# Designing a minibinder against a Staphylococcus aureus DUF3895 protein

The binder covers a mixed surface on the DUF3895 domain-containing protein of Staphylococcus aureus. One target loop offers tyrosine, leucine, threonine and lysine side chains, another presents a further tyrosine, and a helix adds a largely hydrophobic patch. All structures and binding effects described here are computed predictions, not measurements.

Target sequence: KPVSIEKNISYQFLSFVEQEFIFQFIQNVNSVSVRQLCEFMIKEVGSLDKRYLTGKPHIYVHVCSYLDFLVTQGKLSYIENLDYIDRIYYIESDIS

Starting binder, an 82-residue helical protein: MSLRESFARMVFILEMNMPAPEKLVETVERGYLALKKGELTREQAEEVYNALFSIYKEGYFNEKEKKDAEELLEELKKFINQ

The predicted pose of the binder on its target:
Amino acid sequence: KPVSIEKNISYQFLSFVEQEFIFQFIQNVNSVSVRQLCEFMIKEVGSLDKRYLTGKPHIYVHVCSYLDFLVTQGKLSYIENLDYIDRIYYIESDIS
Amino acid sequence: MSLRESFARMVFILEMNMPAPEKLVETVERGYLALKKGELTREQAEEVYNALFSIYKEGYFNEKEKKDAEELLEELKKFINQ
């Protein structure tokens, strides 16, 4: 028996509340650190607070997935950290 | 590539993909944290090698990730045999 199913696969890793929080958060900044955004989500909207031994939240990959979707829409770009520590996304596709 | 650089890259990869067994990932993470503090021992490097090799052979990595894992395995061997 089918139920209405979310058709956008990138959104099924985060709740609607979490996605809305991220979207509103990025309207007010020029860049965003994914580590910092995860901390706000855990504190402000009750996102899962499970972490790797390095302290990186488990939701990190899901937040990156949602932000990557926004990159495909031309709303963000990003520069990976060369030390593989944190991603920083920039508002607008051509941010230096 | 240095041991530190290859290690950091592998930890980042493991923490971006959840299918590998948690305790094996944690073994690699503990080794990395020890390396950053200058406290990585030969014994711990051997533990990391074995854990990473288990993840590697079980098919959790795509082709690019396999090459990154092979690089860290090689650097760990150099460290163990120094």
């Amino acid at each position: 028996k089918p139920v209405s199913i979310e058709k956008n696969i990138s959104y099924q890793f985060l709740s609607f509340v979490e996605q809305e929080f991220i979207f509103q958060f990025i309207q007010n900044v020029n860049s965003v650190s994914v580590r910092q955004l995860c901390e706000f989500m855990i504190k402000e909207v009750g996102s899962l607070d499970k972490r790797y031994l390095t302290g990186k939240p488990h939701i990190y990959v899901h937040v990156c997935s949602y932000l990557d979707f926004l990159v495909t829409q031309g709303k963000l770009s990003y520069i990976e950290n060369l030390d593989y520590i944190d991603r920083i996304y920039y508002i607008e596709s051509d941010i230096s | 590539m240095s041991l530190r650089e290859s290690f950091a890259r592998m930890v980042f990869i493991l923490e971006m993909n959840m299918p590998a067994p948690e305790k094996l990932v944690e073994t690699v993470e503990r080794g990395y944290l020890a390396l950053k503090k200058g406290e990585l021992t030969r014994e711990q490097a051997e533990e990391v090698y074995n854990a990473l090799f288990s993840i590697y052979k079980e098919g959790y990595f795509n082709e690019k990730e396999k090459k990154d894992a092979e690089e860290l395995l090689e650097e760990l061997k150099k460290f163990i045999n120094q």

On the binder's first helix, Arg9 and Phe12 lie against target Tyr84, Glu15 meets the loop running from Tyr52 to Lys56, and Met16 rests on Tyr60 and Cys64. From its second helix, Glu26, Glu29 and Leu33 gather around target Leu53. Each trial mutates the working design, meaning the best so far, and is compared with it.

Trial 1. E15L is predicted to diminish binding greatly. Binder Glu15 lies against target Tyr52, hydrogen-bonds to Thr54 and forms a salt bridge with Lys56. With leucine, the binder has no reliable placement on the target, plausibly because a hydrocarbon side chain can make neither polar interaction.

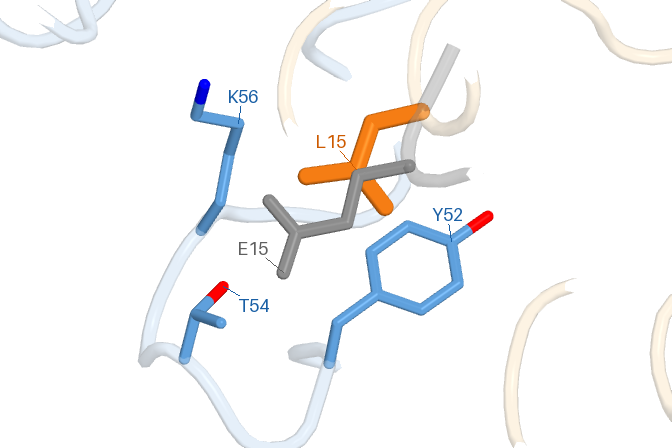
E15L beside target Tyr52, Thr54 and Lys56, with the old side chain in gray, the new one in orange and target residues in blue. Throughout, dashed lines are the polar contacts of just the one model drawn; the text follows the consensus of the predictions, so the two can differ.

Trial 2. The predicted effect of E15D is strongly negative, and the binding geometry is again uncertain. Aspartate keeps the charge but is one methylene shorter, which suggests that the carboxylate needs glutamate's reach to engage target Thr54 and Lys56. The starting design stays.

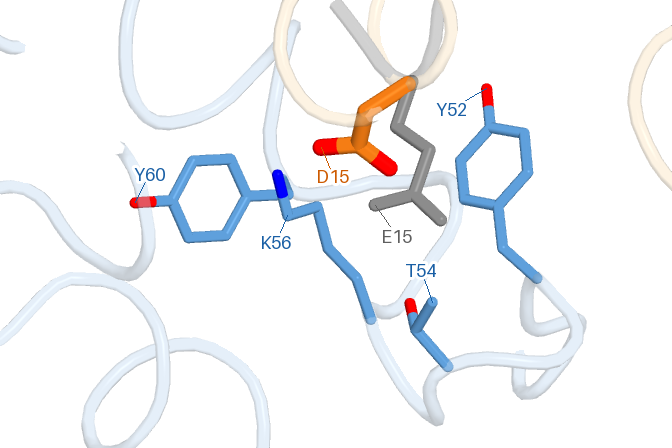
E15D laid onto the earlier design's pose, with target Tyr52, Thr54, Lys56 and Tyr60.

Trial 3. R9K, S54N and I55L together are expected to help, and all enter the working design. Binder Lys9 still leans on target Tyr84, though without arginine's hydrogen bond, and binder Met18 gains contact with target Val61. Positions 54 and 55, on the binder's third helix, make no lasting target contact before or after. No single mutation can be given the credit.

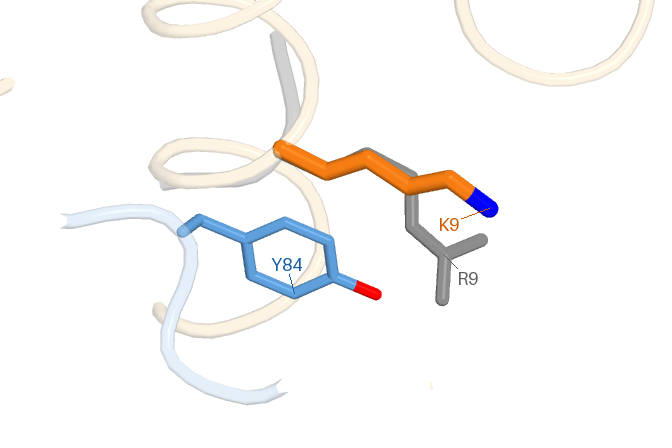
R9K next to target Tyr84.

Trial 4. P19K is predicted to boost binding and is carried forward. The position lies in the loop after the binder's first helix, where neither proline nor lysine touches the target consistently, so the contacts do not explain the gain.

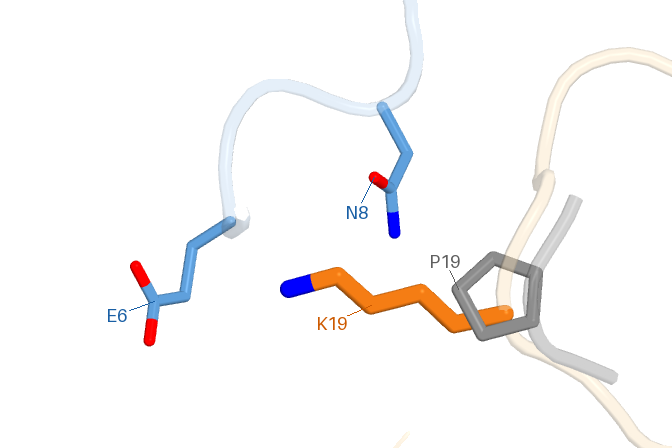
P19K with target Glu6 and Asn8.

Trial 5. Combining A8K, E15Y and E29K is predicted to be very damaging. In the working design, Ala8 grazes target Tyr84, Glu15 bonds to the Tyr52 loop, and Glu29 lies along Tyr52 and Leu53. The variant cannot be placed with confidence and is dropped. Losing Glu15 could be enough to cause this, but the effects are not separated.

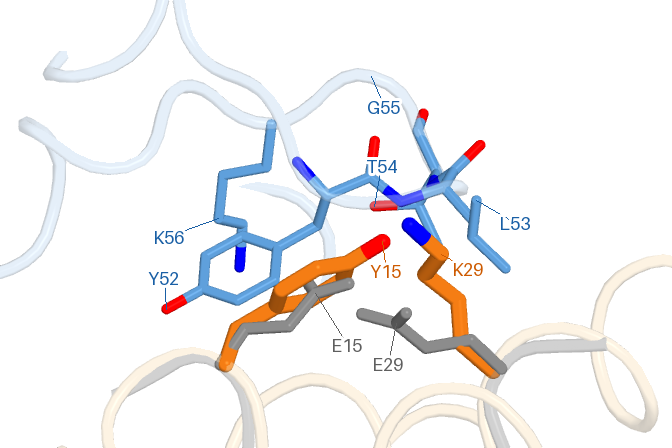
E15Y and E29K laid onto the earlier design's pose, with target residues Tyr52 through Lys56.

Trial 6. K19S is predicted to be harmless, with no real gain. Serine brushes target Ile5, whereas lysine has no steady partner, and so light a touch apparently adds little. The working design keeps Lys19.

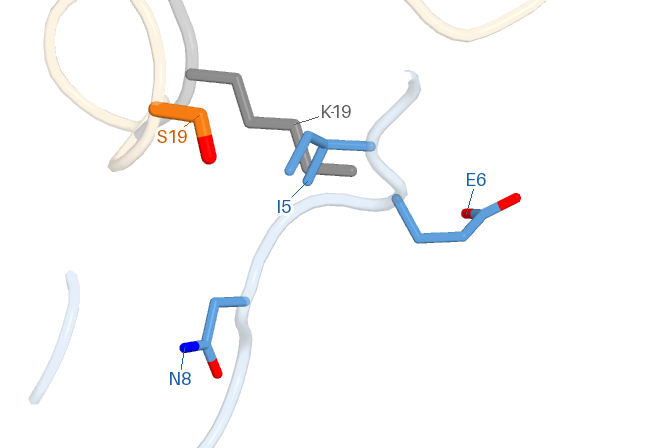
K19S with target Ile5, Glu6 and Asn8.

Trial 7. M18K is expected to hurt badly. From the binder's loop, Met18 nestles among target Ile9, Phe13, Val61 and His62. Lysine retains only Val61 from that group and adds a hydrogen bond to target Ser65. That bond probably fails to repay the cost of bringing a charge to a mostly nonpolar patch, and methionine stays.

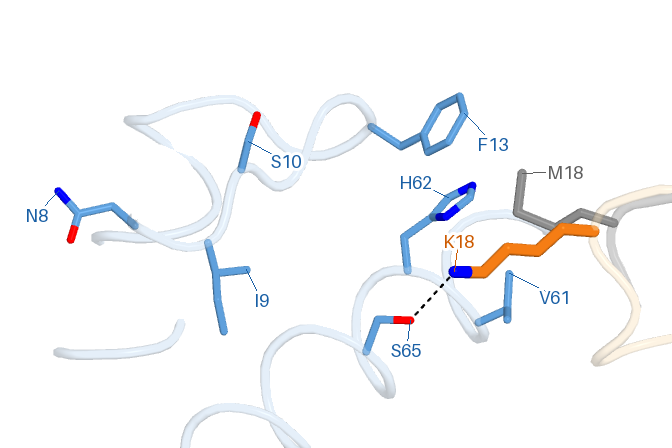
M18K with target Ile9, Phe13, Val61, His62 and Ser65.

Trial 8. M18P, Q44M and K77E are predicted to be tolerated as a set, leaving the working design unchanged. Proline also keeps only the contact with target Val61, while binder Glu29 gains a hydrogen bond to the backbone of target Leu53. Binder positions 44 and 77, on the third and fourth helices, do not engage the target. Compensation is possible, but the result suggests that lost packing alone does not account for lysine's penalty in trial 7.

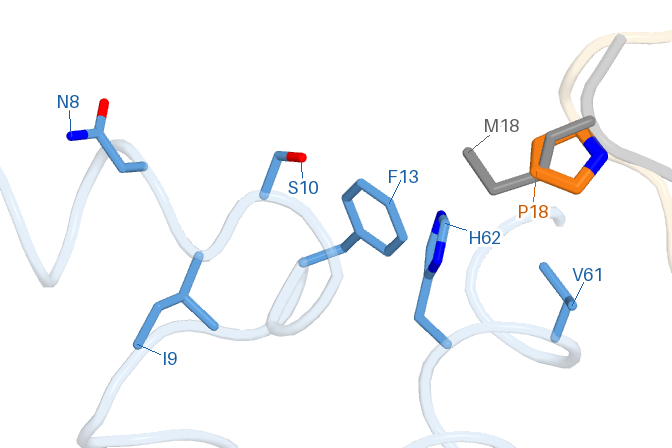
M18P with target Ile9, Phe13, Val61 and His62.

Trial 9. N17W has a strongly negative predicted effect and is discarded. Asn17, in the binder's loop, has no regular target partner. Tryptophan settles against target Lys7, which also gains a salt bridge with binder Glu65. These additions do not explain the decline, and they show that a design can gain contacts yet fare worse.

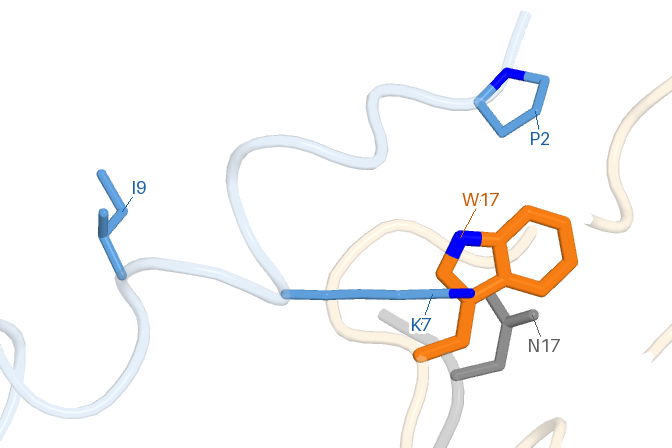
N17W with target Pro2, Lys7 and Ile9.

Trial 10. K9E is predicted to be harmful, so Lys9 remains. Glutamate still lies against target Tyr84, but binder Met18 loses touch with target His62. The tyrosine's electron-rich ring may prefer a positive neighbor such as lysine or arginine, although the change at Met18 could also contribute.

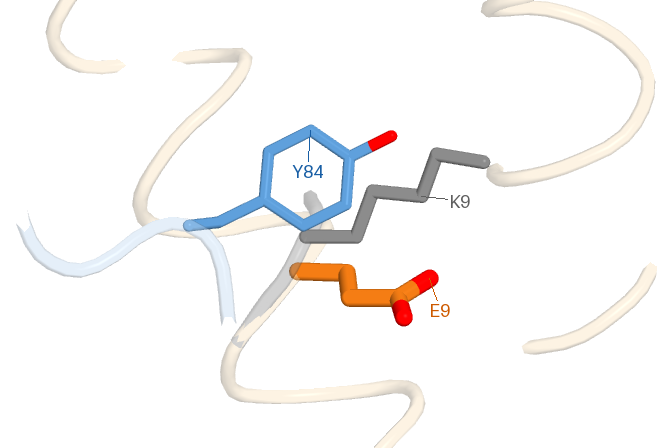
K9E next to target Tyr84.

Trial 11. Together, E15Q, E29I and L33Q are predicted to diminish binding sharply and are not kept. All the original residues face the target's Tyr52 loop, with binder Leu33 covering Leu53 and Thr54, and the variant yields no dependable model of the complex. Glutamine cannot form a salt bridge at position 15 and is more polar than leucine at 33, but the blame cannot be divided among the mutations.

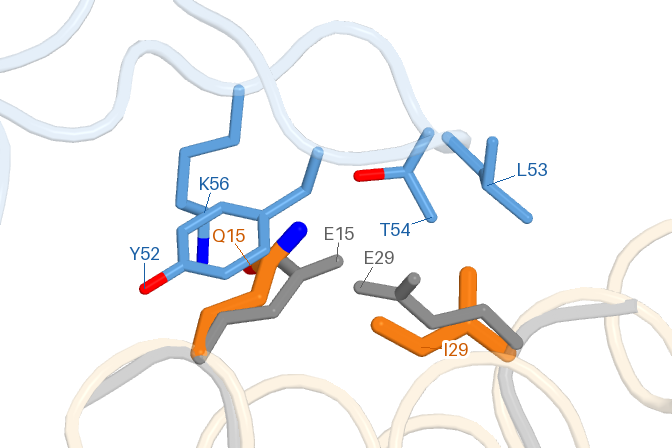
E15Q and E29I laid onto the earlier design's pose, with target Tyr52, Leu53, Thr54 and Lys56.

Trial 12. E15L, now made in the current working design, is again expected to hurt severely. Here Glu15 has a backbone hydrogen bond with target Tyr52 as well as its links to Thr54 and Lys56, and leucine leaves the binder's position unresolved. The gains made elsewhere evidently do not make this glutamate dispensable.

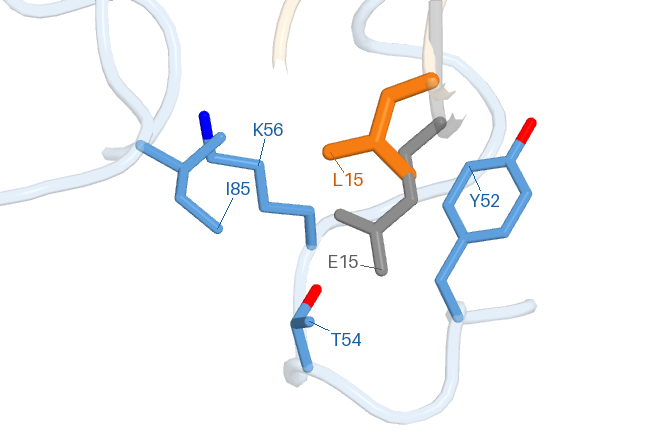
E15L with target Tyr52, Thr54, Lys56 and Ile85.

Trial 13. The combination of E15D, M18E and E47N is predicted to be highly damaging and is set aside. No trustworthy bound arrangement emerges. The mutations shorten the side chain that reaches target Lys56, put a charge where methionine meets target Phe13 and Val61, and alter a third-helix position outside the interface. E15D may suffice, given trial 2.

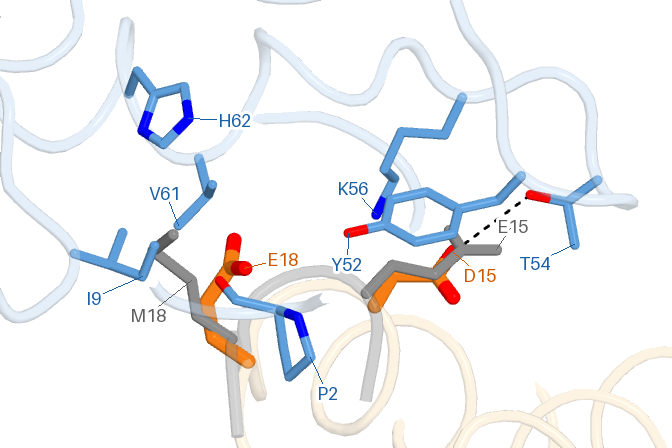
E15D and M18E with target Ile9, Tyr52, Thr54, Lys56, Val61 and His62.

Trial 14. For E29I alone, the predicted effect is negative. Isoleucine touches target Tyr52 and Leu53 as glutamate does, but packing is lost elsewhere: binder Glu15 against target Thr54, Met18 against Phe13, and Glu26 against Leu53. The branched side chain may change how the binder sits, and it is not adopted.

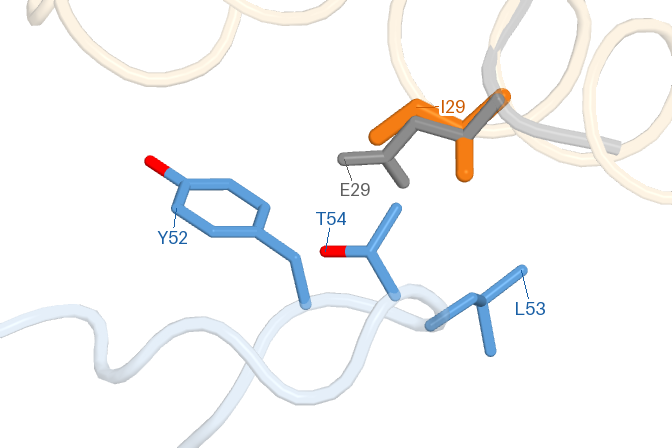
E29I with target Tyr52, Leu53 and Thr54.

Trial 15. E29G is predicted to diminish binding, so Glu29 stays. Glycine gives up the contacts with target Tyr52 and Leu53. Binder Glu26 also parts from Leu53, and Glu15 loses its backbone hydrogen bond with Tyr52. Taken with trial 14, this suggests that glutamate's long side chain helps seat its neighbors against the target loop.

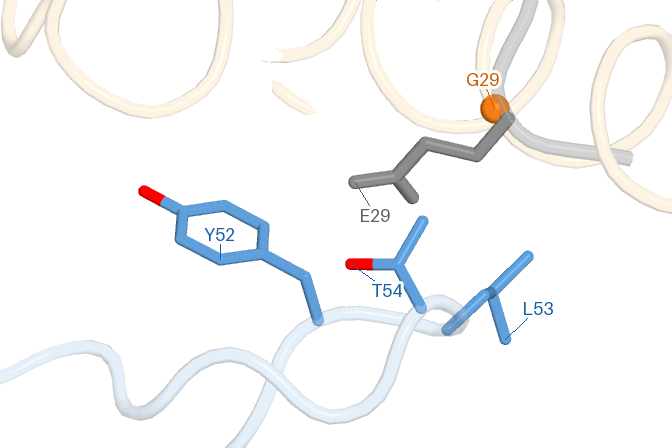
E29G with target Tyr52, Leu53 and Thr54.

Trial 16. The predicted effect of K19N is neutral, and Lys19 is retained. Neither side chain holds a contact with the target. Since lysine, serine and asparagine fare alike, the gain in trial 4 may come from removing proline's constraint on the binder's loop.

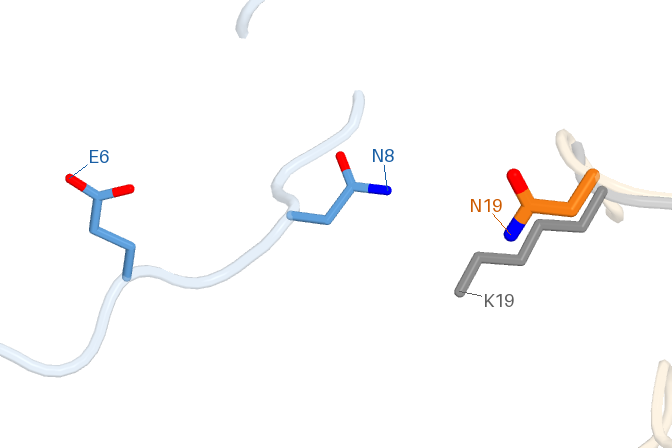
K19N with target Glu6 and Asn8.

Trial 17. F12N, E15P and M18L are jointly predicted to be very harmful and are rejected. Binder Phe12 rests on target Tyr60 and Tyr84, whereas Asn12 hydrogen-bonds to Lys56 and touches Tyr84 and Ile85. Binder Pro15 meets target Tyr52 and Lys56 without glutamate's polar bonds, and Leu18 reaches only His62. The binder shifts, bringing its Val11 and Glu29 onto target Thr54 and its Ile13 onto Tyr84. Proline, which can also distort a helix, is a likely culprit but is not tested alone.

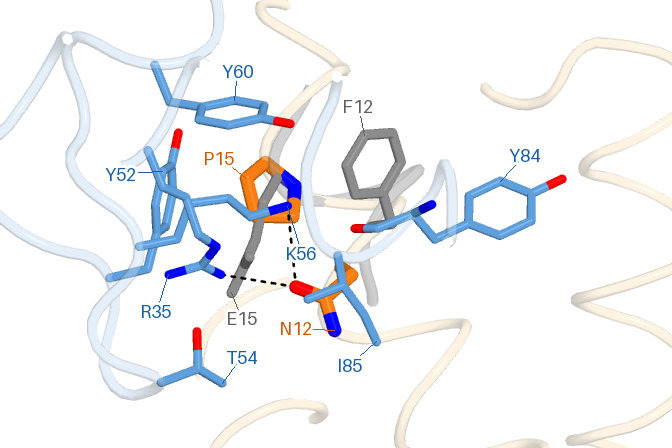
F12N and E15P with target Tyr52, Thr54, Lys56, Tyr60, Tyr84 and Ile85.

Trial 18. F12D is predicted to be advantageous and joins the working design. Aspartate gives up phenylalanine's contact with target Tyr60 but stays against Tyr84, adding a salt bridge with Lys56 and a hydrogen bond to Asn81 on a target strand. Binder Met18 loses contact with target Val61. The new polar interactions appear to outweigh the lost packing, even at a site flanked by aromatic rings.

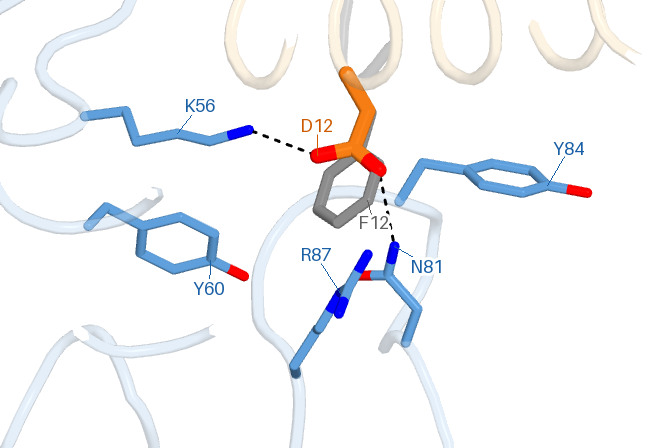
F12D with target Lys56, Tyr60, Asn81, Tyr84 and Arg87.

The best design overall carries R9K, F12D, P19K, S54N and I55L. It is predicted to be a large improvement on the start, and its interface is modelled with confidence.

Final sequence: MSLRESFAKMVDILEMNMKAPEKLVETVERGYLALKKGELTREQAEEVYNALFNLYKEGYFNEKEKKDAEELLEELKKFINQ

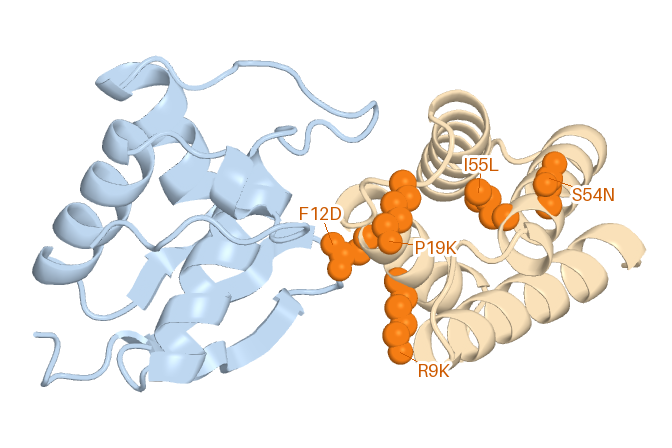
The whole final complex, with the target in pale blue, the binder in pale orange and side chains that differ from the start as orange spheres.

Against this target, the predictions favor a first helix that presents acidic side chains to Lys56. Glutamate at binder position 15 is the clearest requirement, since it also engages target Tyr52 and Thr54 and every variant lacking it fares far worse. Aspartate is preferred to phenylalanine at 12, where it links target Lys56 and Asn81. Beside target Tyr84, position 9 does better with lysine than with glutamate.

Around these polar contacts, the predictions favor keeping Glu29 against target Tyr52 and Leu53, and an uncharged residue at 18, where the final methionine meets target Ser10, Phe13 and His62. Binder Met16 covers target Tyr60, Val61 and Cys64, while binder Glu26, Arg30 and Leu33 surround Leu53, although none of these binder positions is varied alone. Position 19 accepts several polar residues. The changes to avoid are any tested replacement of Glu15, even aspartate, along with glutamate at 9, tryptophan at 17, lysine at 18, proline at 19, and isoleucine or glycine at 29.